The target is the archaeal pre-16S rRNA-processing nuclease YqgF.

Target sequence: MAYRLLQVLEKKGVSPVLVDVSDPLPDPDGWWFGTPREVETFAGNGVAADAESVNDAVEEWWRRYRKRPTIQRLVVGIDPGPRPGCAWLGDDAILGKTSLESIEAAVHHVRSLKSLHGPIEVLVRVGHGAPVQRDRFINAALQHGWSVEVVNEHRTSQGGSRHEHEASALKIAQKSGDEVREWRTIAPTDGEVKDWQRRSRRASKGAITISTALATAVCMGAMTMAQALLASGYSSSGVETAD

Starting binder sequence: MTYVKSTEFELEDGSTETADFEIDEDAPNGKPTPLNAEDPDGKVTRIRVRRYPSLAAWEAARRR

Every structure and outcome here is a computed prediction, untested in the lab.

## Design 1: T7W+E17Q+V49P

Problem: Binder Thr7 rests on target Met223 and Val49 on target Ala222, while Glu17 has no steady partner. How does T7W+E17Q+V49P alter the predicted interaction?

Solution: It is greatly diminished, so the starting design remains the incumbent. No reliable pose emerges, leaving no contacts to show which edit is responsible.

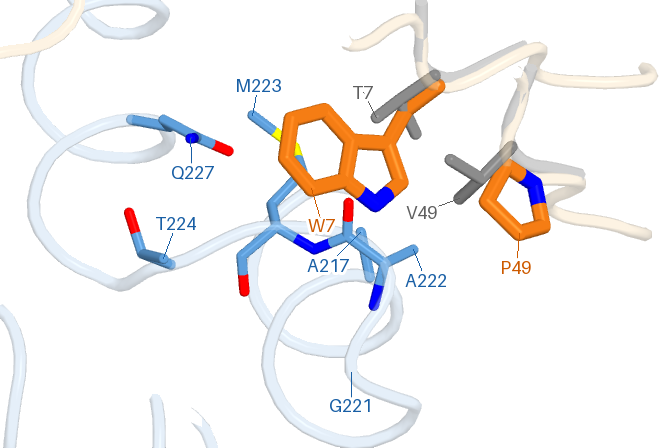
T7W and V49P overlaid on the earlier pose near target Ala222 and Met223, with old side chains gray, new ones orange and target residues blue. In every panel, a dashed line is a polar contact in that particular model; the discussion ignores those that don't recur across predictions.

## Design 2: K5L+V44I

Problem: Binder Lys5 hydrogen-bonds to the backbone of target Ala222, and Val44 touches target Ala213. Is K5L+V44I expected to keep, gain or lose binding?

Solution: It likely loses binding, and the incumbent stays. The binder cannot be placed with confidence. Leucine cannot make lysine's side-chain hydrogen bond, but either edit could be at fault.

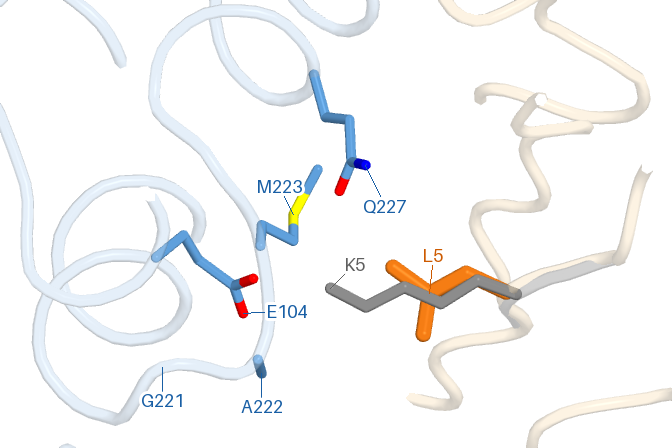
K5L overlaid on the earlier pose, near target Ala222 and Gln227.

## Design 3: K5N

Problem: If K5N alone replaces that lysine, which reaches from the binder's first strand to target Ala222, is predicted binding stronger or weaker?

Solution: Much stronger, and this becomes the incumbent. Asn5 only grazes target Gln143 and Gln227, but the pose shifts. Binder Tyr3 hydrogen-bonds to target His144, the Asp24 backbone bonds to target Arg111, and Glu25 forms a salt bridge with target Lys114. The gain probably comes from this new seating more than from asparagine's own contacts.

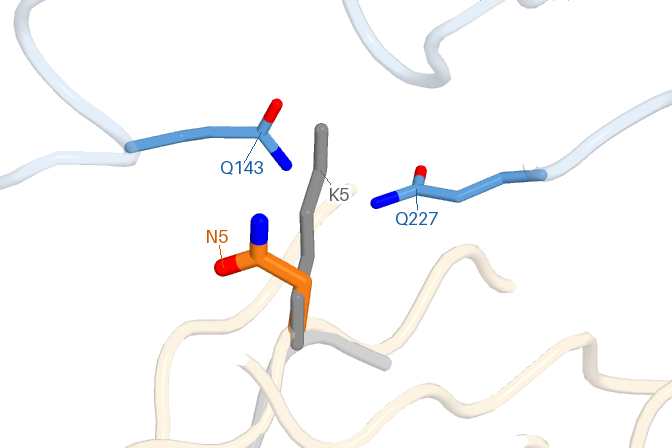
K5N near target Gln143 and Gln227, with the old binder overlaid on the new pose.

## Design 4: F9Y+P40I+R51K

Problem: Binder Phe9 and Pro40 lie against target Ala213 and Leu214, with Phe9 also reaching Ala217. Binder Arg51 bonds to the backbone of target Gln143. What does F9Y+P40I+R51K do to the modelled interaction?

Solution: It weakens sharply, and the incumbent holds. There is no dependable pose. Tyrosine's hydroxyl may suit that nonpolar patch poorly, though the three edits cannot be separated.

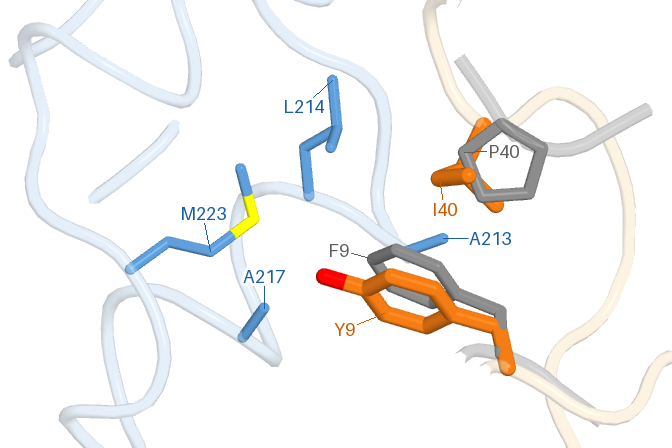
F9Y and P40I overlaid on the earlier pose, near target Ala213, Leu214 and Ala217.

## Design 5: P32H

Problem: Pro32, in a binder loop, sits against target Gln227 and Leu230. Should we expect P32H to keep, gain or lose binding?

Solution: A large loss is predicted, so the edit is dropped. His32 hydrogen-bonds to Gln227 but leaves Leu230, and binder Asp24, Ala27 and Pro28 lose contacts. New hydrogen bonds apparently cannot replace proline's nonpolar packing and its restraint on the loop.

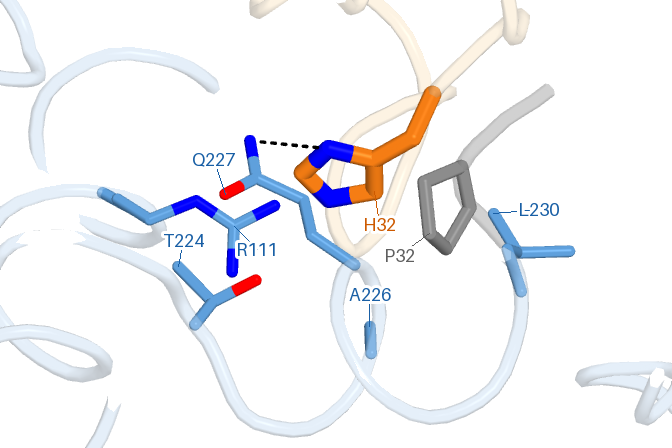
P32H beside target Gln227 and Leu230.

## Design 6: G30E+V49P

Problem: Binder Gly30, in a loop, brushes target Lys11. Val49, on the third strand, contacts target Gln143, Trp183 and Ala222. Would G30E+V49P make a stronger or weaker binder?

Solution: Neither: predicted binding is comparable, and the incumbent stays. Glu30 finds no lasting partner, while Pro49 keeps Trp183 and Ala222, suggesting that its compact ring can stand in for valine.

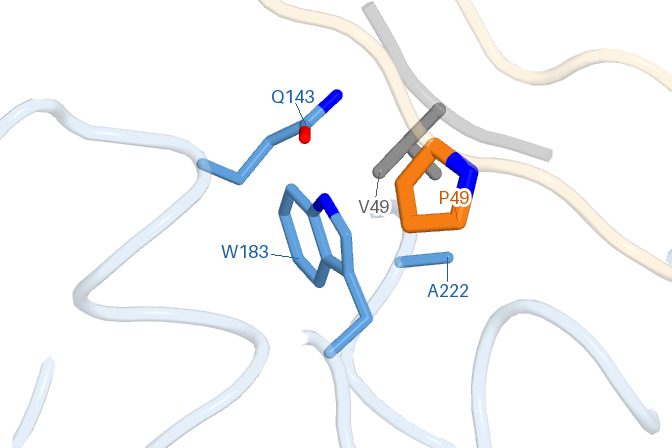
V49P beside target Gln143, Trp183 and Ala222.

## Design 7: L11F+V49P

Problem: Leu11, on the binder's first strand, makes no steady target contact, and Val49 still meets target Gln143, Trp183 and Ala222. How does L11F+V49P change the computed interaction?

Solution: It is enhanced, and both edits carry forward. Phe11 reaches target Ala213, Pro49 keeps Trp183, and the binder's Pro40 backbone bonds to target Ser211. Since V49P brought no gain alongside G30E, phenylalanine's longer reach is a plausible cause, though it is not tested alone.

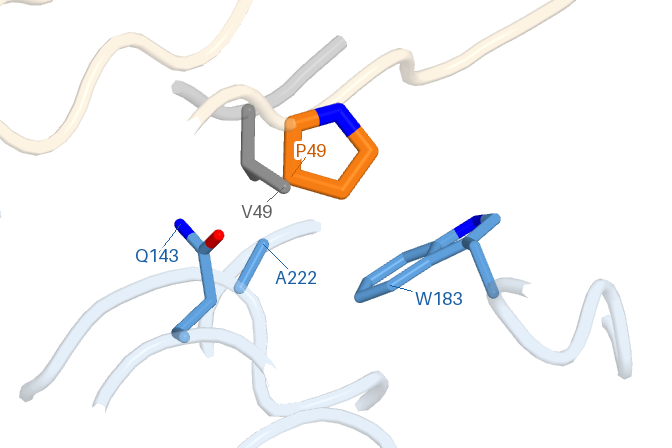
V49P with target Trp183, Gln143 and Ala222.

## Design 8: F21L+P32E+P40A

Problem: Binder Phe21 and Pro32 cover target Gln227 and Leu230, with Phe21 also on Ala231. Binder Pro40 engages target Ser211 and Leu214. Is F21L+P32E+P40A likely to keep, gain or lose binding?

Solution: It is predicted to lose heavily, and the incumbent stands. The pose shifts, Leu21 retains only Gln227, and Ala40 hardly reaches the target. Glu32 gains a salt bridge with target Arg111, seemingly too little to repay the lost nonpolar packing.

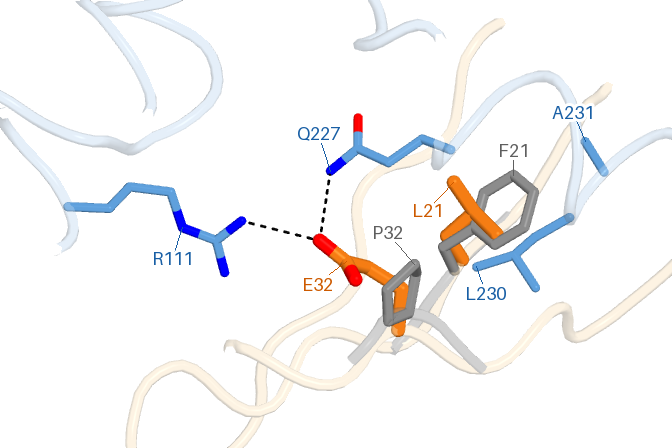
P32E and F21L near target Arg111, Gln227, Leu230 and Ala231.

## Design 9: T7W+P32H

Problem: Binder Thr7 touches target Met223, and Pro32 meets target Gln227 and Leu230. With T7W+P32H, is predicted binding stronger or weaker?

Solution: Weaker, so neither edit is kept. Trp7 spreads across target Gln143, Ala222, Met223 and Gln227, but His32 again gives up Leu230. Histidine is the likelier culprit, given its showing alone in design 5.

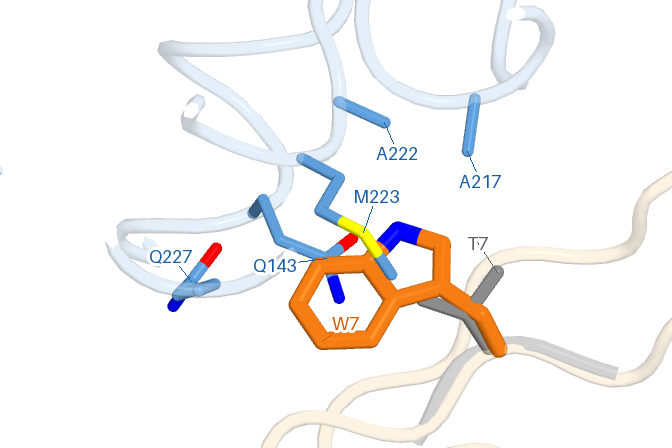
T7W among target Gln143, Ala222, Met223 and Gln227.

## Design 10: T7W+A19V+G30E

Problem: Binder Thr7 rests on target Met223, which Ala19 on the second strand only skims. Binder Gly30 grazes target Arg111. How does T7W+A19V+G30E affect the predicted interaction?

Solution: It is enhanced, giving a new incumbent. Trp7 covers target Ala222, Met223 and Gln227 and hydrogen-bonds to the Ala222 backbone. Val19 contacts target Met223 and Ala231, while Glu30 has no steady partner. The larger side chains at 7 and 19 probably fill space around Met223, although no single edit can claim the credit.

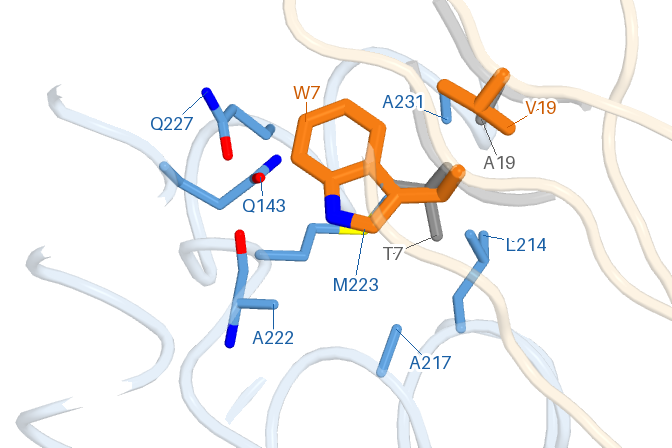
T7W and A19V near target Ala222, Met223, Gln227 and Ala231.

## Design 11: P28D+P49V

Problem: The binder's Pro28 backbone bonds to target Arg111, and Pro49 nestles against target Trp183, Met220 and Ala222. Should P28D+P49V keep, gain or lose binding?

Solution: A loss is predicted, and both prolines stay. Asp28 merely brushes target Ser115. Val49 gains a backbone hydrogen bond to Trp183 but leaves Met220 and Ala222. Either a looser loop or thinner packing could explain the decline.

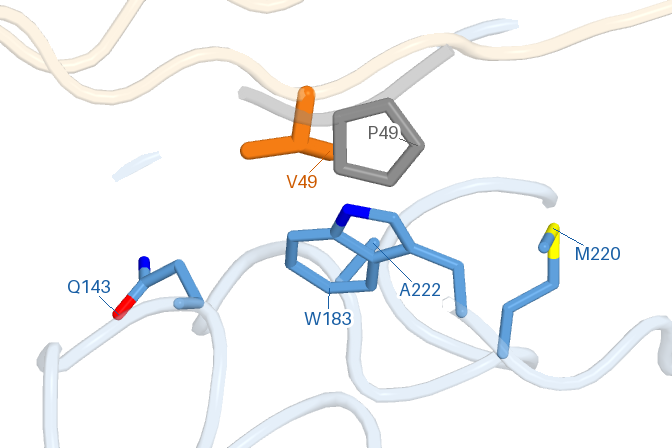
P49V beside target Trp183, Met220 and Ala222.

## Design 12: F9Y+E25L

Problem: Binder Phe9 lies on target Ala213 and Ala217, and Glu25 pairs with target Lys114. Would F9Y+E25L strengthen or weaken modelled binding?

Solution: It weakens it greatly, and the incumbent remains. No trustworthy pose is found. Burying a hydroxyl against alanines and removing a salt bridge are both plausible costs.

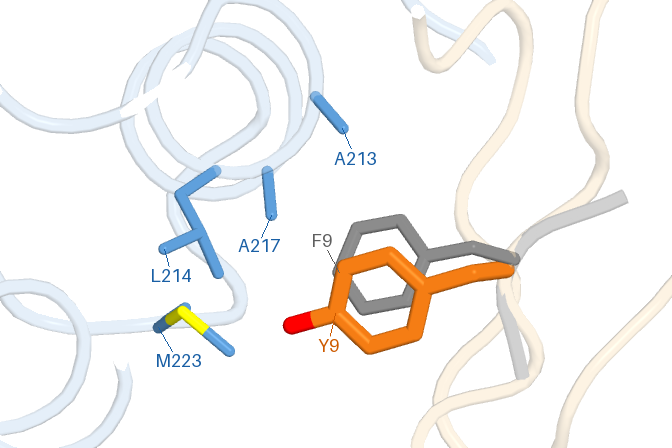
F9Y overlaid on the earlier pose, near target Ala213 and Ala217.

## Design 13: P28S

Problem: Binder Pro28 holds target Arg111 through a backbone hydrogen bond. What does P28S do to the predicted interaction?

Solution: It leaves it about the same, so the incumbent is retained. Ser28 makes only glancing contact with Arg111, suggesting that the bond is dispensable. Design 11's loss may therefore owe more to aspartate's charge or to P49V.

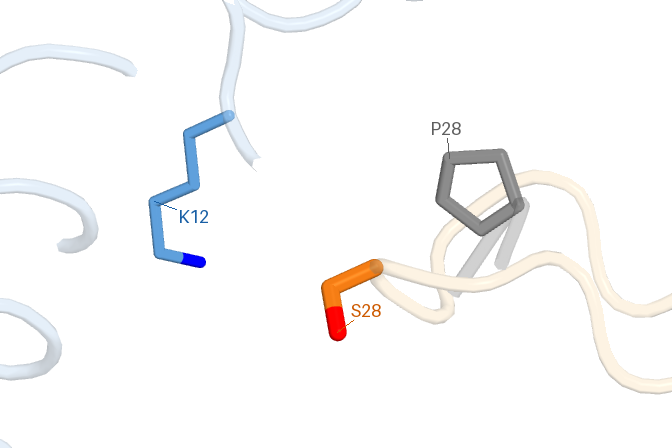
P28S near target Lys12, with the old binder overlaid on the new pose.

## Design 14: F9M+D39T

Problem: Binder Phe9 spans target Ala213 and Ala217, while loop residue Asp39 skims target Ser211, Leu214, Ala231 and Ser232. Is F9M+D39T expected to keep, gain or lose binding?

Solution: It likely loses a great deal, and is set aside. Thr39 contacts Leu214 and bonds to the Ala231 backbone, but Met9 reaches only Ala213, and binder Val19 and Pro40 lose packing. Flexible methionine may cover the alanines less well than a flat ring, or Thr39 may disturb its neighbours.

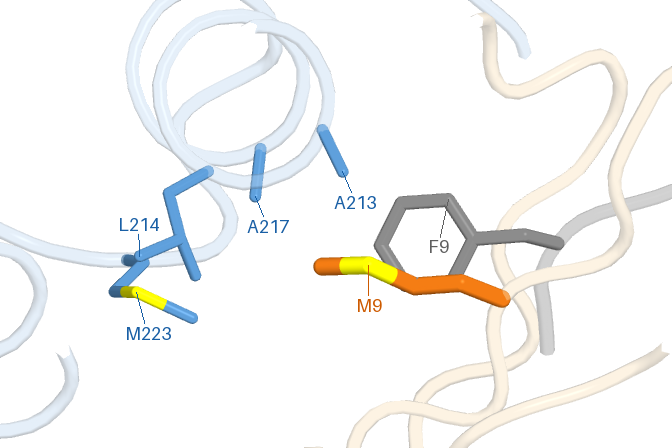
F9M beside target Ala213, Leu214 and Ala217.

## Design 15: N5L

Problem: Binder Asn5 leans on target Gln143 and hydrogen-bonds to its backbone. With N5L, is computed binding stronger or weaker?

Solution: Weaker, so asparagine stays. Leu5 still touches Gln143 but loses the hydrogen bond. The two side chains are similar in size, so the polar amide appears to matter.

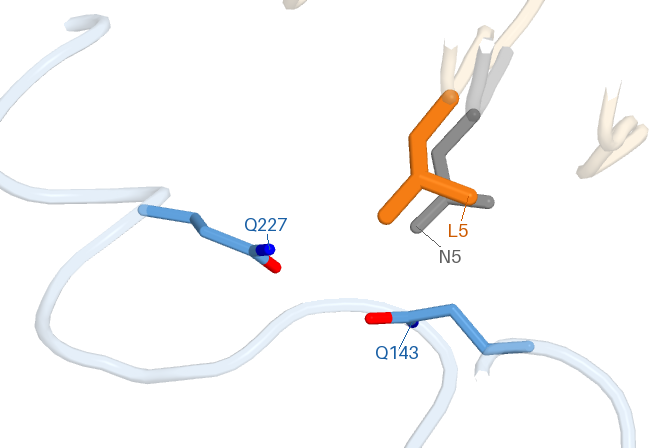
N5L beside target Gln143 and Gln227.

## Design 16: S6K+A27F

Problem: Ser6, on the binder's first strand, grazes target Gln143, and loop residue Ala27 has no steady target contact. How does S6K+A27F alter the predicted interaction?

Solution: It is greatly diminished, and the incumbent holds. Both edits add bulk, but without a reliable pose, contacts cannot explain the loss.

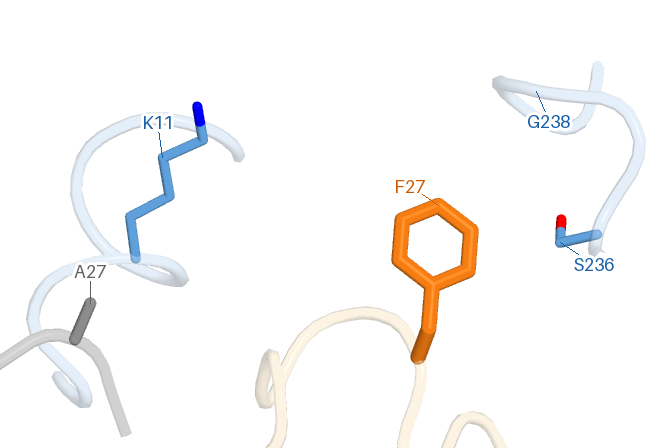
A27F overlaid on the earlier pose, near target Lys11 and Ser236.

## What the predictions favor

The best design overall is design 10, which carries K5N+T7W+L11F+A19V+G30E+V49P and is predicted to bind far better than the start, with a confidently modelled interface.

Final sequence: MTYVNSWEFEFEDGSTETVDFEIDEDAPNEKPTPLNAEDPDGKVTRIRPRRYPSLAAWEAARRR

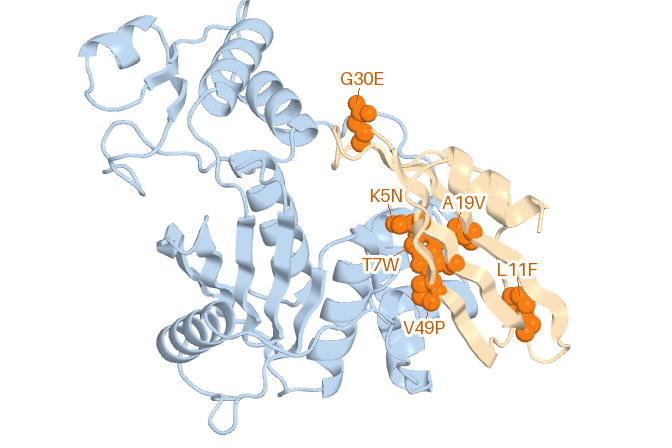
The final complex, with the target pale blue, the binder pale orange and side chains that differ from the start as orange spheres.

The predictions favor a nonpolar strand face laid across the target's surface from Ala213 to Ala231. Binder aromatics carry much of it: Trp7 on target Ala222 and Met223, Phe9 on target Ala213 and Ala217, and Phe21 on target Gln227, Leu230 and Ala231. Smaller nonpolar binder residues fill in around them, notably Val19, Pro32, Pro40, Ile47 and Pro49.

Among the binder's polar residues, asparagine is favored over lysine or leucine at position 5. In the best design, it joins Arg51 in bonding to the backbone of target Gln143, while Glu25 pairs with target Lys114. Binder position 28 tolerates serine.

The predictions argue against histidine at binder position 32 and, less directly because other edits came along, against replacing Phe9 or shrinking Phe21 and Pro40. Above all, they discourage giving up nonpolar packing for a new hydrogen bond or salt bridge.